The binder, an antibody Fv, covered a short loop of ribosomal protein uL29 from Pseudomonadota, the helices on either side of that loop, and the nearby end of the C-terminal helix. All structures were modelled, and every effect on binding is a prediction rather than a measurement.

Target sequence: MKTTDYVKALRGKNAQELNAELEALRKEQFNLRMQKAIGQQNKGSLTRDARKKIARTKTVQRQQQVKAS

Starting Fv: VH: QVQLVQSGAEVKKPGASVKVSCKASGYTFTDYDLHWVRQAPGQGLEWMGRILRTGYSTKYAPRLQDRVTMTRDTSTSTVYMELSSLRSEDTAVYYCARPNFYSGGSMDVWGQGTTVTVSS VL: DVVMTQSPLSLPVTLGQPASISCKSSQSLLWSNNNTYLNWFQQRPGQSPRRLIYKASNRASGVPDRFSGSGSGTDFTLKISRVEAEDVGVYYCMQMLQLPNTFGQGTRLEIK

The predicted pose of the binder on its target:
């Protein structure tokens, strides 16, 4: 999914959906770390993509919290 | 073609458990969460819970959380809903449904429904 | 829990006439991202629910333009400008802002 499409989808999410997205992403990071530890080949871009998605999700959360206040 | 195809009808005794399957096709299974909704005969719709697109995290309706379990199998693109300690009031049609991220999570695809009958 | 209240619960309508269904939520469904988490579904006899309206006023793909949704905050309306025979069924509003997601009681539309 392209970055702009991903961010557009995030902006349509409410608080509980954004929390759910973070949970899914953190589990993805854990799985990628486990694959690397057992010697399975993974592209480094997958780990970087997960980190970027987490950062974007947190940014959208903060933006929604500021507007709610 | 996006589809959710559910397992067939079940007849159960009170106190038993039922496990309903929902097989997804026509889309990337790990891109979407899945929800379960039930409908007792002649009654409205009741949201039961959802399971996240990846991992095993779930949220259940408080009225059901002690008896419902949702799981997923990515290798078969299938989600399962298990309801234990069945009572006659659990007689219903059970639906799985897919939320759409661009439409605020609205459920754009529904399974055909699975009738579960709980009788003595 | 957010309580969703529909009225009327039974709606007999003459073919070709308009129909209007009210849905009220016990708290606002407007979120700080300017989205309103209110959806409408149609369930024809013997069928699965079908999405009609999402985000209060957006018609889903394949839904005829005689269906429209409106409202804000806590008061919402589904309108059918000219009822057709195929519109027979039960209509539900649903909120998806706060878990547990909750439905209205349903409005049964029938041709008189």
């Amino acid at each position: 999914m392209k970055t702009t499409d991903y961010v557009k989808a995030l902006r349509g999410k409410n608080a509980q959906e954004l929390n759910a997205e973070l949970e899914a992403l953190r589990k993805e990071q854990f799985n990628l770390r486990m694959q690397k530890a057992i010697g399975q080949q993974n592209k480094g871009s997958l780990t970087r993509d997960a980190r970027k998605k987490i950062a974007r999700t947190k940014t959208v959360q903060r933006q929604q919290q500021v507007k709610a206040s | 073609q996006v589809q959710l195809v559910q397992s067939g009808a079940e007849v159960k005794k009170p106190g038993a458990s039922v496990k309903v399957s929902c097989k997804a096709s026509g889309y990337t299974f790990t891109d979407y969460d899945l929800h379960w909704v039930r409908q007792a005969p002649g009654q409205g719709l009741e949201w039961m819970g959802r399971i996240l697109r990846t991992g095993y995290s779930t949220k259940y309706a408080p009225r059901l959380q002690d008896r419902v379990t949702m799981t997923r199998d990515t290798s078969t693109s299938t989600v399962y809903m298990e309801l234990s300690s069945l009572r006659s009031e659990d007689t219903a049609v059970y639906y799985c449904a897919r939320p759409n991220f661009y439409s605020g999570g609205s459920m754009d695809v529904w399974g055909q429904g699975t009738t579960v009958t709980v009788s003595s | 829990d957010v309580v969703m209240t529909q009225s009327p619960l039974s709606l007999p309508v003459t073919l070709g006439q308009p129909a209007s269904i009210s849905c009220k939520s016990s708290q606002s469904l407007l979120w700080s991202n300017n989205n309103t988490y209110l959806n409408w579904f149609q369930q024809r006899p013997g069928q699965s629910p079908r999405r009609l309206i999402y985000k209060a006023s957006n018609r889903a793909s394949g839904v005829p333009d005689r269906f429209s949704g409106s409202g804000s905050g806590t008061d919402f309306t589904l309108k059918i400008s000219r009822v057709e025979a195929e519109d027979v069924g039960v209509y539900y509003c649903m909120q998806m802002l706060q878990l547990p997601n909750t439905f209205g009681q349903g409005t049964r539309l029938e041709i008189k």

Residues are numbered sequentially along each chain, without an antibody numbering scheme. In the starting model, CDR-L1 and CDR-L3 gathered around target K13 and N14 in the loop, with CDR-L1 also reaching target Q64. CDR-H3 lay against the first helix near target A9, and CDR-H2 met the second helix at target A20, E21 and E23. Each mutant was made from the running best and compared with it.

## Heavy-chain Y56→A

With heavy-chain Y56→A, the binder was predicted to hold the target more firmly. The CDR-H2 tyrosine had made no stable contact, whereas alanine sat against target E23 and K27. Heavy-chain R53 and T54 gained contact with target A24, although heavy-chain Y102 lost a hydrogen bond to the backbone of target D5. In this background, the smaller residue may have let CDR-H2 settle closer to the helix. The mutation was carried forward.

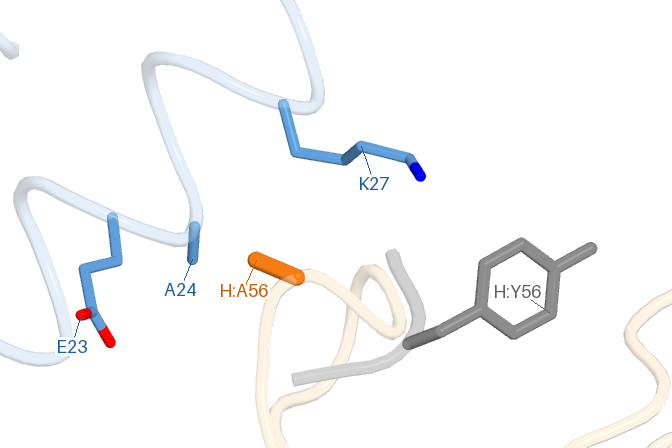
Heavy-chain Y56→A, with the old binder laid onto the new pose, showing the old side chain in gray, the new one in orange, and target E23, A24 and K27 in blue. Each close-up shows one of several predicted models, with close polar atoms joined by dashes; the text follows the consensus of the predictions, so the two can differ.

## Heavy-chain S57→V

Next to the running best, the heavy-chain S57→V mutant was predicted to bind about equally well. This CDR-H2 position exchanged a hydrogen bond to target E23 for packing against the same residue. Heavy-chain R50 gained a hydrogen bond to target Q16, while heavy-chain A56 lost contact with target E23. The gains and losses appeared to cancel, and the mutation was not kept.

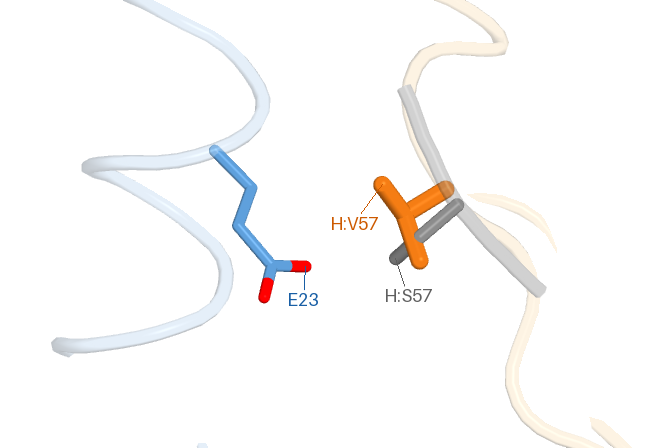
Heavy-chain S57→V beside target E23.

## Heavy-chain T54→Y + light-chain W31→D

For heavy-chain T54→Y + light-chain W31→D, predicted affinity was sharply down. The CDR-H2 threonine had rested on target A24 and K27, while the CDR-L1 tryptophan had covered target N14 and A15 and hydrogen-bonded to target Q64. The mutant could not be placed reliably, so its contacts were unknown. Added bulk against the helix or loss of the aromatic ring could each have contributed.

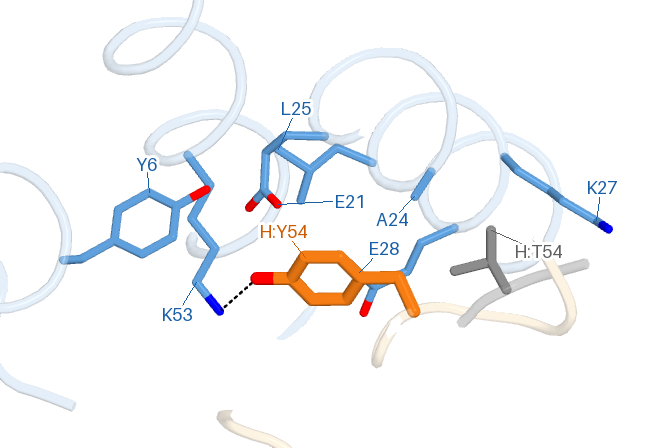
Heavy-chain T54→Y with target residues including E21, A24, K27 and E28.

## Heavy-chain S57→R + light-chain N33→L

With heavy-chain S57→R + light-chain N33→L, the binder was predicted to hold the target far less firmly. The serine had hydrogen-bonded to target E23, and the CDR-L1 asparagine to the backbone of target R11 and K13. No dependable model of the complex emerged. A leucine side chain cannot replace the amide's hydrogen bonds, which offered one explanation, but the long arginine may also have fitted poorly.

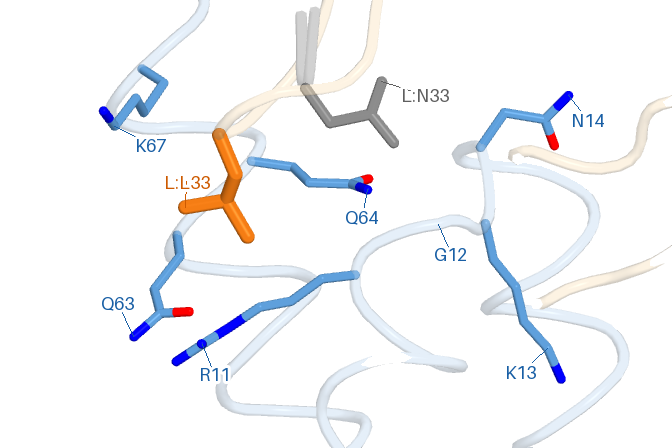
Light-chain N33→L with target residues including R11, G12, K13 and Q64.

## Heavy-chain L52→W

Compared with the running best, the heavy-chain L52→W mutant was expected to bind worse. Leucine in CDR-H2 had touched target A20 and E23. Tryptophan covered target A20, E21 and A24 and hydrogen-bonded to E21, but heavy-chain R53 and T54 lost target A24, and heavy-chain A56 lost target E23. The large ring seemed to gain its contacts at its neighbours' expense.

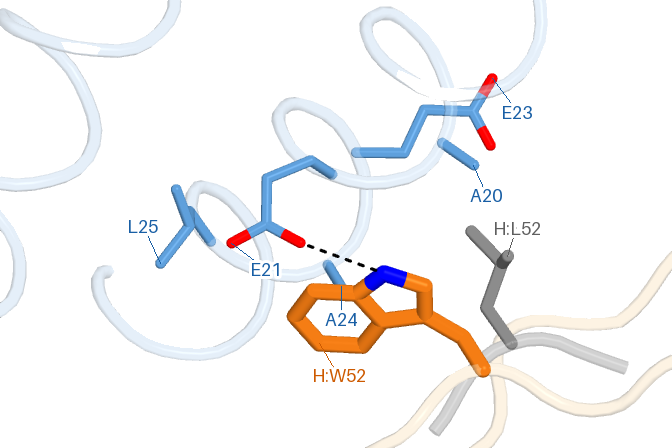
Heavy-chain L52→W with target A20, E21, E23, A24 and L25.

## Light-chain Y37→Q

Light-chain Y37→Q sent predicted affinity steeply down. This CDR-L1 tyrosine had hydrogen-bonded to the backbone of target G12 and N14 while lying against N14. The mutant's position on the target was uncertain. Glutamine can also form hydrogen bonds, so the loss probably reflected the reach, rigidity or flat surface of the ring.

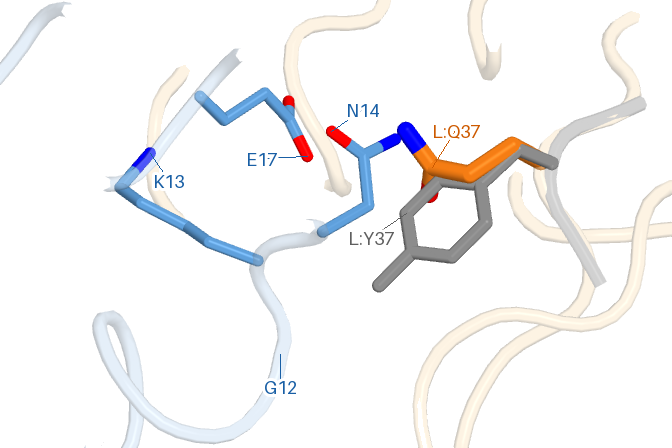
Light-chain Y37→Q, laid onto the earlier design's pose, with target G12, K13, N14 and E17.

## Heavy-chain T54→S + light-chain L99→T

With heavy-chain T54→S + light-chain L99→T, the modelled binder held the target less firmly. The CDR-H2 threonine had contacted target A24 and K27, and the CDR-L3 leucine target Q16. New contacts could not be assigned with confidence. Both mutations removed nonpolar surface and may have loosened packing, although their effects were not separated.

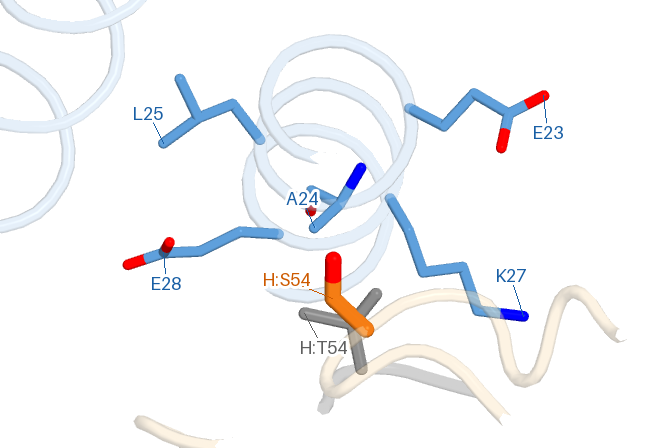
Heavy-chain T54→S, laid onto the earlier design's pose, with target E23, A24, L25, K27 and E28.

## Light-chain W31→D + N33→T

Next to the running best, the light-chain W31→D + N33→T mutant was predicted to bind far worse. Together, the original CDR-L1 residues had linked the target loop region to target Q64, and the mutant yielded no trustworthy binding geometry. Aspartate lacks the broad face of tryptophan, and threonine may have been too short to reach the backbone of target R11 and K13.

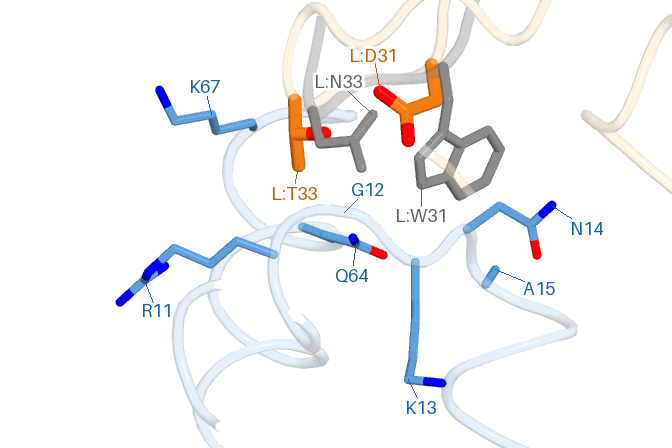
Light-chain W31→D + N33→T with target R11 to A15, Q64 and K67.

## Heavy-chain R50→Y + P99→V

For heavy-chain R50→Y + P99→V, predicted affinity was up. In CDR-H2, arginine had only grazed target A20, and tyrosine only brushed target Q16 and A20. Neither residue at position 99 in CDR-H3 made a lasting contact. Elsewhere, heavy-chain K59 gained a salt bridge to target E23 and heavy-chain S57 met target A24, while heavy-chain R53 lost target A24 and heavy-chain A56 lost target E23 and K27.

Contacts at the mutated positions did not explain the gain, which may have come from a shift in the binder's loops. Both mutations were carried forward.

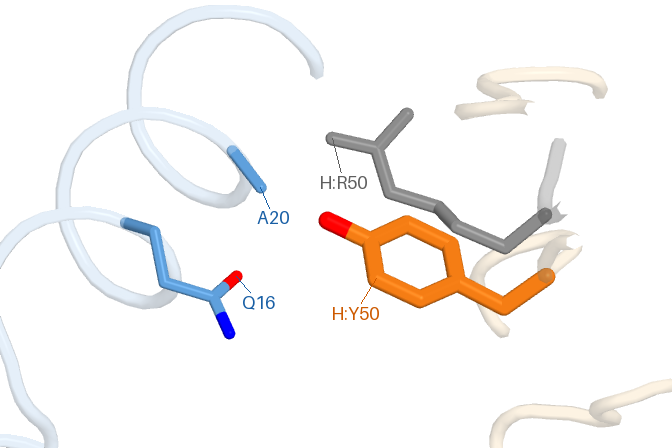
Heavy-chain R50→Y with target Q16 and A20.

## Light-chain M96→S + Q98→F

With light-chain M96→S + Q98→F, the binder was expected to hold the target much less firmly. In CDR-L3, the methionine had used its backbone to hydrogen-bond with target N14 and Q16, while the glutamine had no consistent contact. The mutant complex was too uncertain to interpret. Serine retains the same backbone groups, so either mutation may have acted by disturbing the shape of CDR-L3.

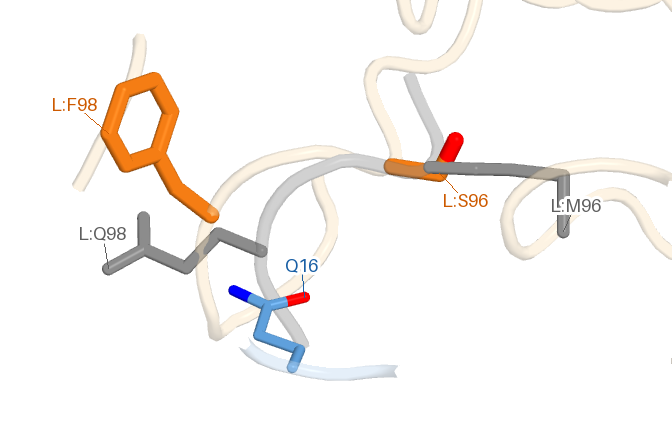
Light-chain M96→S + Q98→F with target Q16.

## Light-chain W31→H

Relative to the running best, the light-chain W31→H mutant was predicted to bind worse. Tryptophan had spanned target N14, A15 and Q64, with a hydrogen bond to Q64. Histidine instead touched target G12 and hydrogen-bonded to the backbone of target K13. Light-chain S32, N33 and M96 lost hydrogen bonds to target Q64, R11 and Q16, respectively, while the backbones of light-chain L97 and L99 gained bonds to target N14 and Q16. The smaller ring apparently could not bridge the loop and the C-terminal helix.

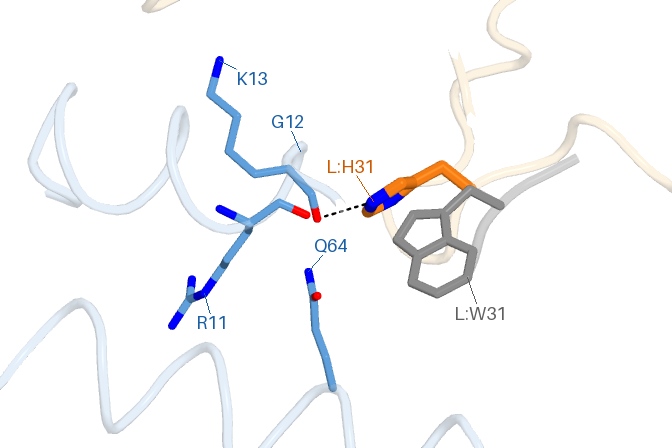
Light-chain W31→H, with the old binder laid onto the new pose, beside target R11, G12, K13 and Q64.

## Heavy-chain A56→Y + S57→V

Heavy-chain A56→Y + S57→V moved predicted affinity up. Alanine had by then no stable contact, whereas tyrosine lay across target A24, K27 and E28, hydrogen-bonded to target N31, and bonded through its backbone to target K27. Valine kept the serine's contact with target A24 and added target E23. Light-chain S32 also reached target K67.

Tyrosine at this position had been idle in the starting design, and the valine alone had made little difference earlier. Their value therefore seemed to depend on each other, on heavy-chain Y50 and V99, or on both. The pair was carried forward.

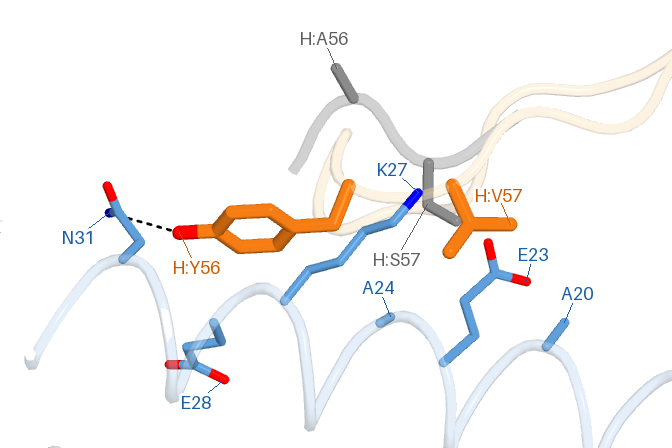
Heavy-chain A56→Y + S57→V with target A20, E23, A24, K27, E28 and N31.

## Light-chain Q98→R + L99→Q

With light-chain Q98→R + L99→Q, the binder was predicted to hold the target about as firmly. Position 98 of CDR-L3 only skimmed target Q16 before and after. Glutamine at position 99 preserved the leucine's packing against target Q16 and added a hydrogen bond to it through the binder's backbone. That bond brought no evident benefit, and the running best was unchanged.

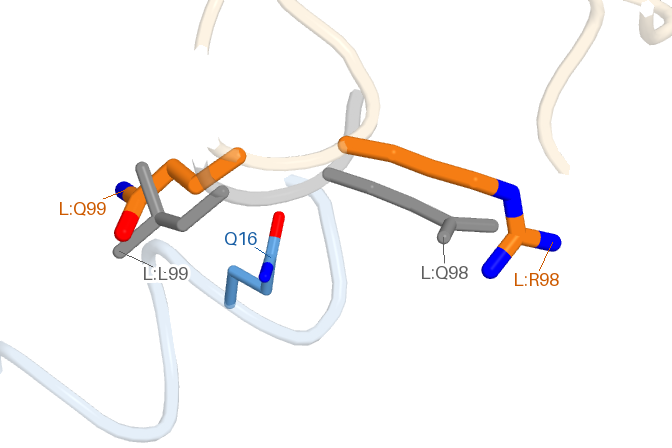
Light-chain Q98→R + L99→Q beside target Q16.

## Heavy-chain L52→M

Next to the running best, the heavy-chain L52→M mutant was expected to bind about equally well. Methionine retained the leucine's contact with target A20 and extended to target A24. Being flexible and similar in size to leucine, it probably fitted without the disruption seen with tryptophan. The mutation was not kept.

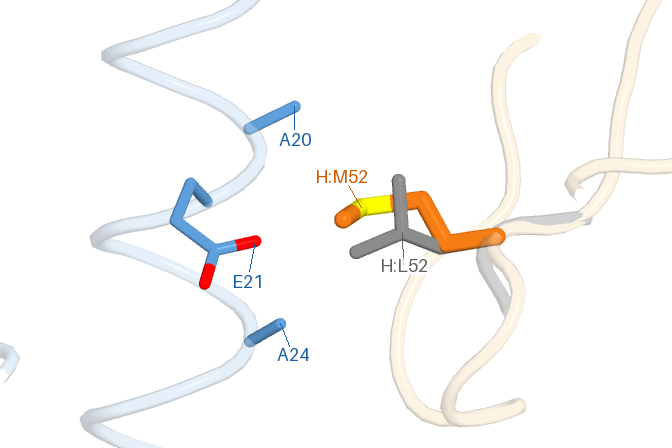
Heavy-chain L52→M with target A20, E21 and A24.

## Heavy-chain Y102→T + light-chain W31→D

For heavy-chain Y102→T + light-chain W31→D, predicted affinity was down. In CDR-H3, tyrosine had rested on target D5 and A9, and threonine met target K8 and A9. The aspartate kept none of the tryptophan's contacts with target N14, A15 and Q64. Heavy-chain F101 lost its packing on target Y6 and E21 and its backbone hydrogen bond to target K13, and heavy-chain R53 approached the like charge of target K53. New contacts from heavy-chain D31 to target M1 and heavy-chain L52 to target A24 apparently did not compensate. Neither mutation was kept.

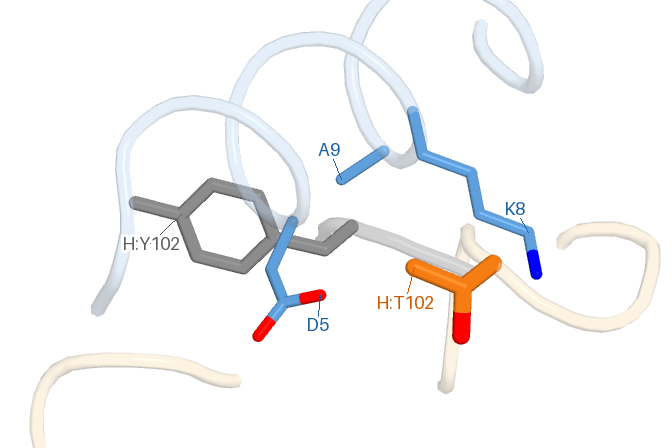
Heavy-chain Y102→T, with the old binder laid onto the new pose, beside target D5, K8 and A9.

## The best design and the target's preferences

The best design differed from the start by heavy-chain R50→Y + S57→V + P99→V, with heavy-chain position 56 back at tyrosine. It was predicted to bind far better than the starting Fv.

Final Fv: VH: QVQLVQSGAEVKKPGASVKVSCKASGYTFTDYDLHWVRQAPGQGLEWMGYILRTGYVTKYAPRLQDRVTMTRDTSTSTVYMELSSLRSEDTAVYYCARVNFYSGGSMDVWGQGTTVTVSS VL: DVVMTQSPLSLPVTLGQPASISCKSSQSLLWSNNNTYLNWFQQRPGQSPRRLIYKASNRASGVPDRFSGSGSGTDFTLKISRVEAEDVGVYYCMQMLQLPNTFGQGTRLEIK

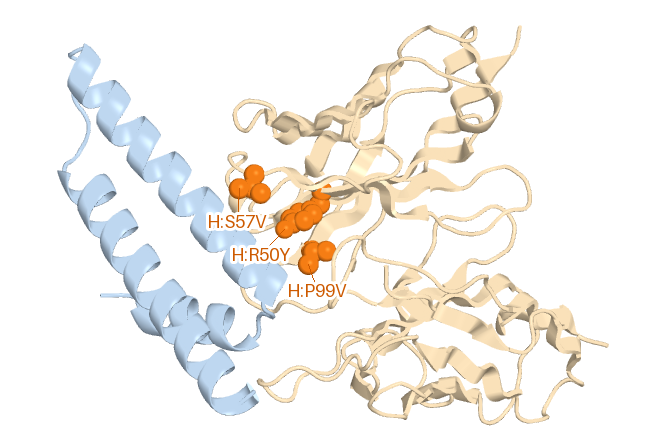
The final complex, with the target in pale blue, the binder in pale orange, and side chains that differ from the start as orange spheres.

Around the target loop, the predictions favored aromatic packing combined with hydrogen bonds to the target backbone. Light-chain Y37 supplied both, and light-chain W31 bridged to target Q64. A single smaller replacement at either position lowered predicted affinity. The amide of light-chain N33 and the backbone of light-chain M96 added hydrogen bonds, and heavy-chain F101 and Y102 covered the first helix, although none of these four was varied alone.

Along the second helix, the predictions favored a medium-sized hydrophobic residue at heavy-chain position 52, and heavy-chain Y56 with V57 in the presence of Y50 and V99. Heavy-chain R53 and K59 supplied positive charges opposite target E21 and E23. Light-chain positions 98 and 99 tolerated arginine and glutamine. The models argued against tryptophan at heavy-chain position 52, against shrinking the CDR-L1 aromatics and, less directly, against removing the light-chain N33 amide or combining serine and phenylalanine at light-chain positions 96 and 98.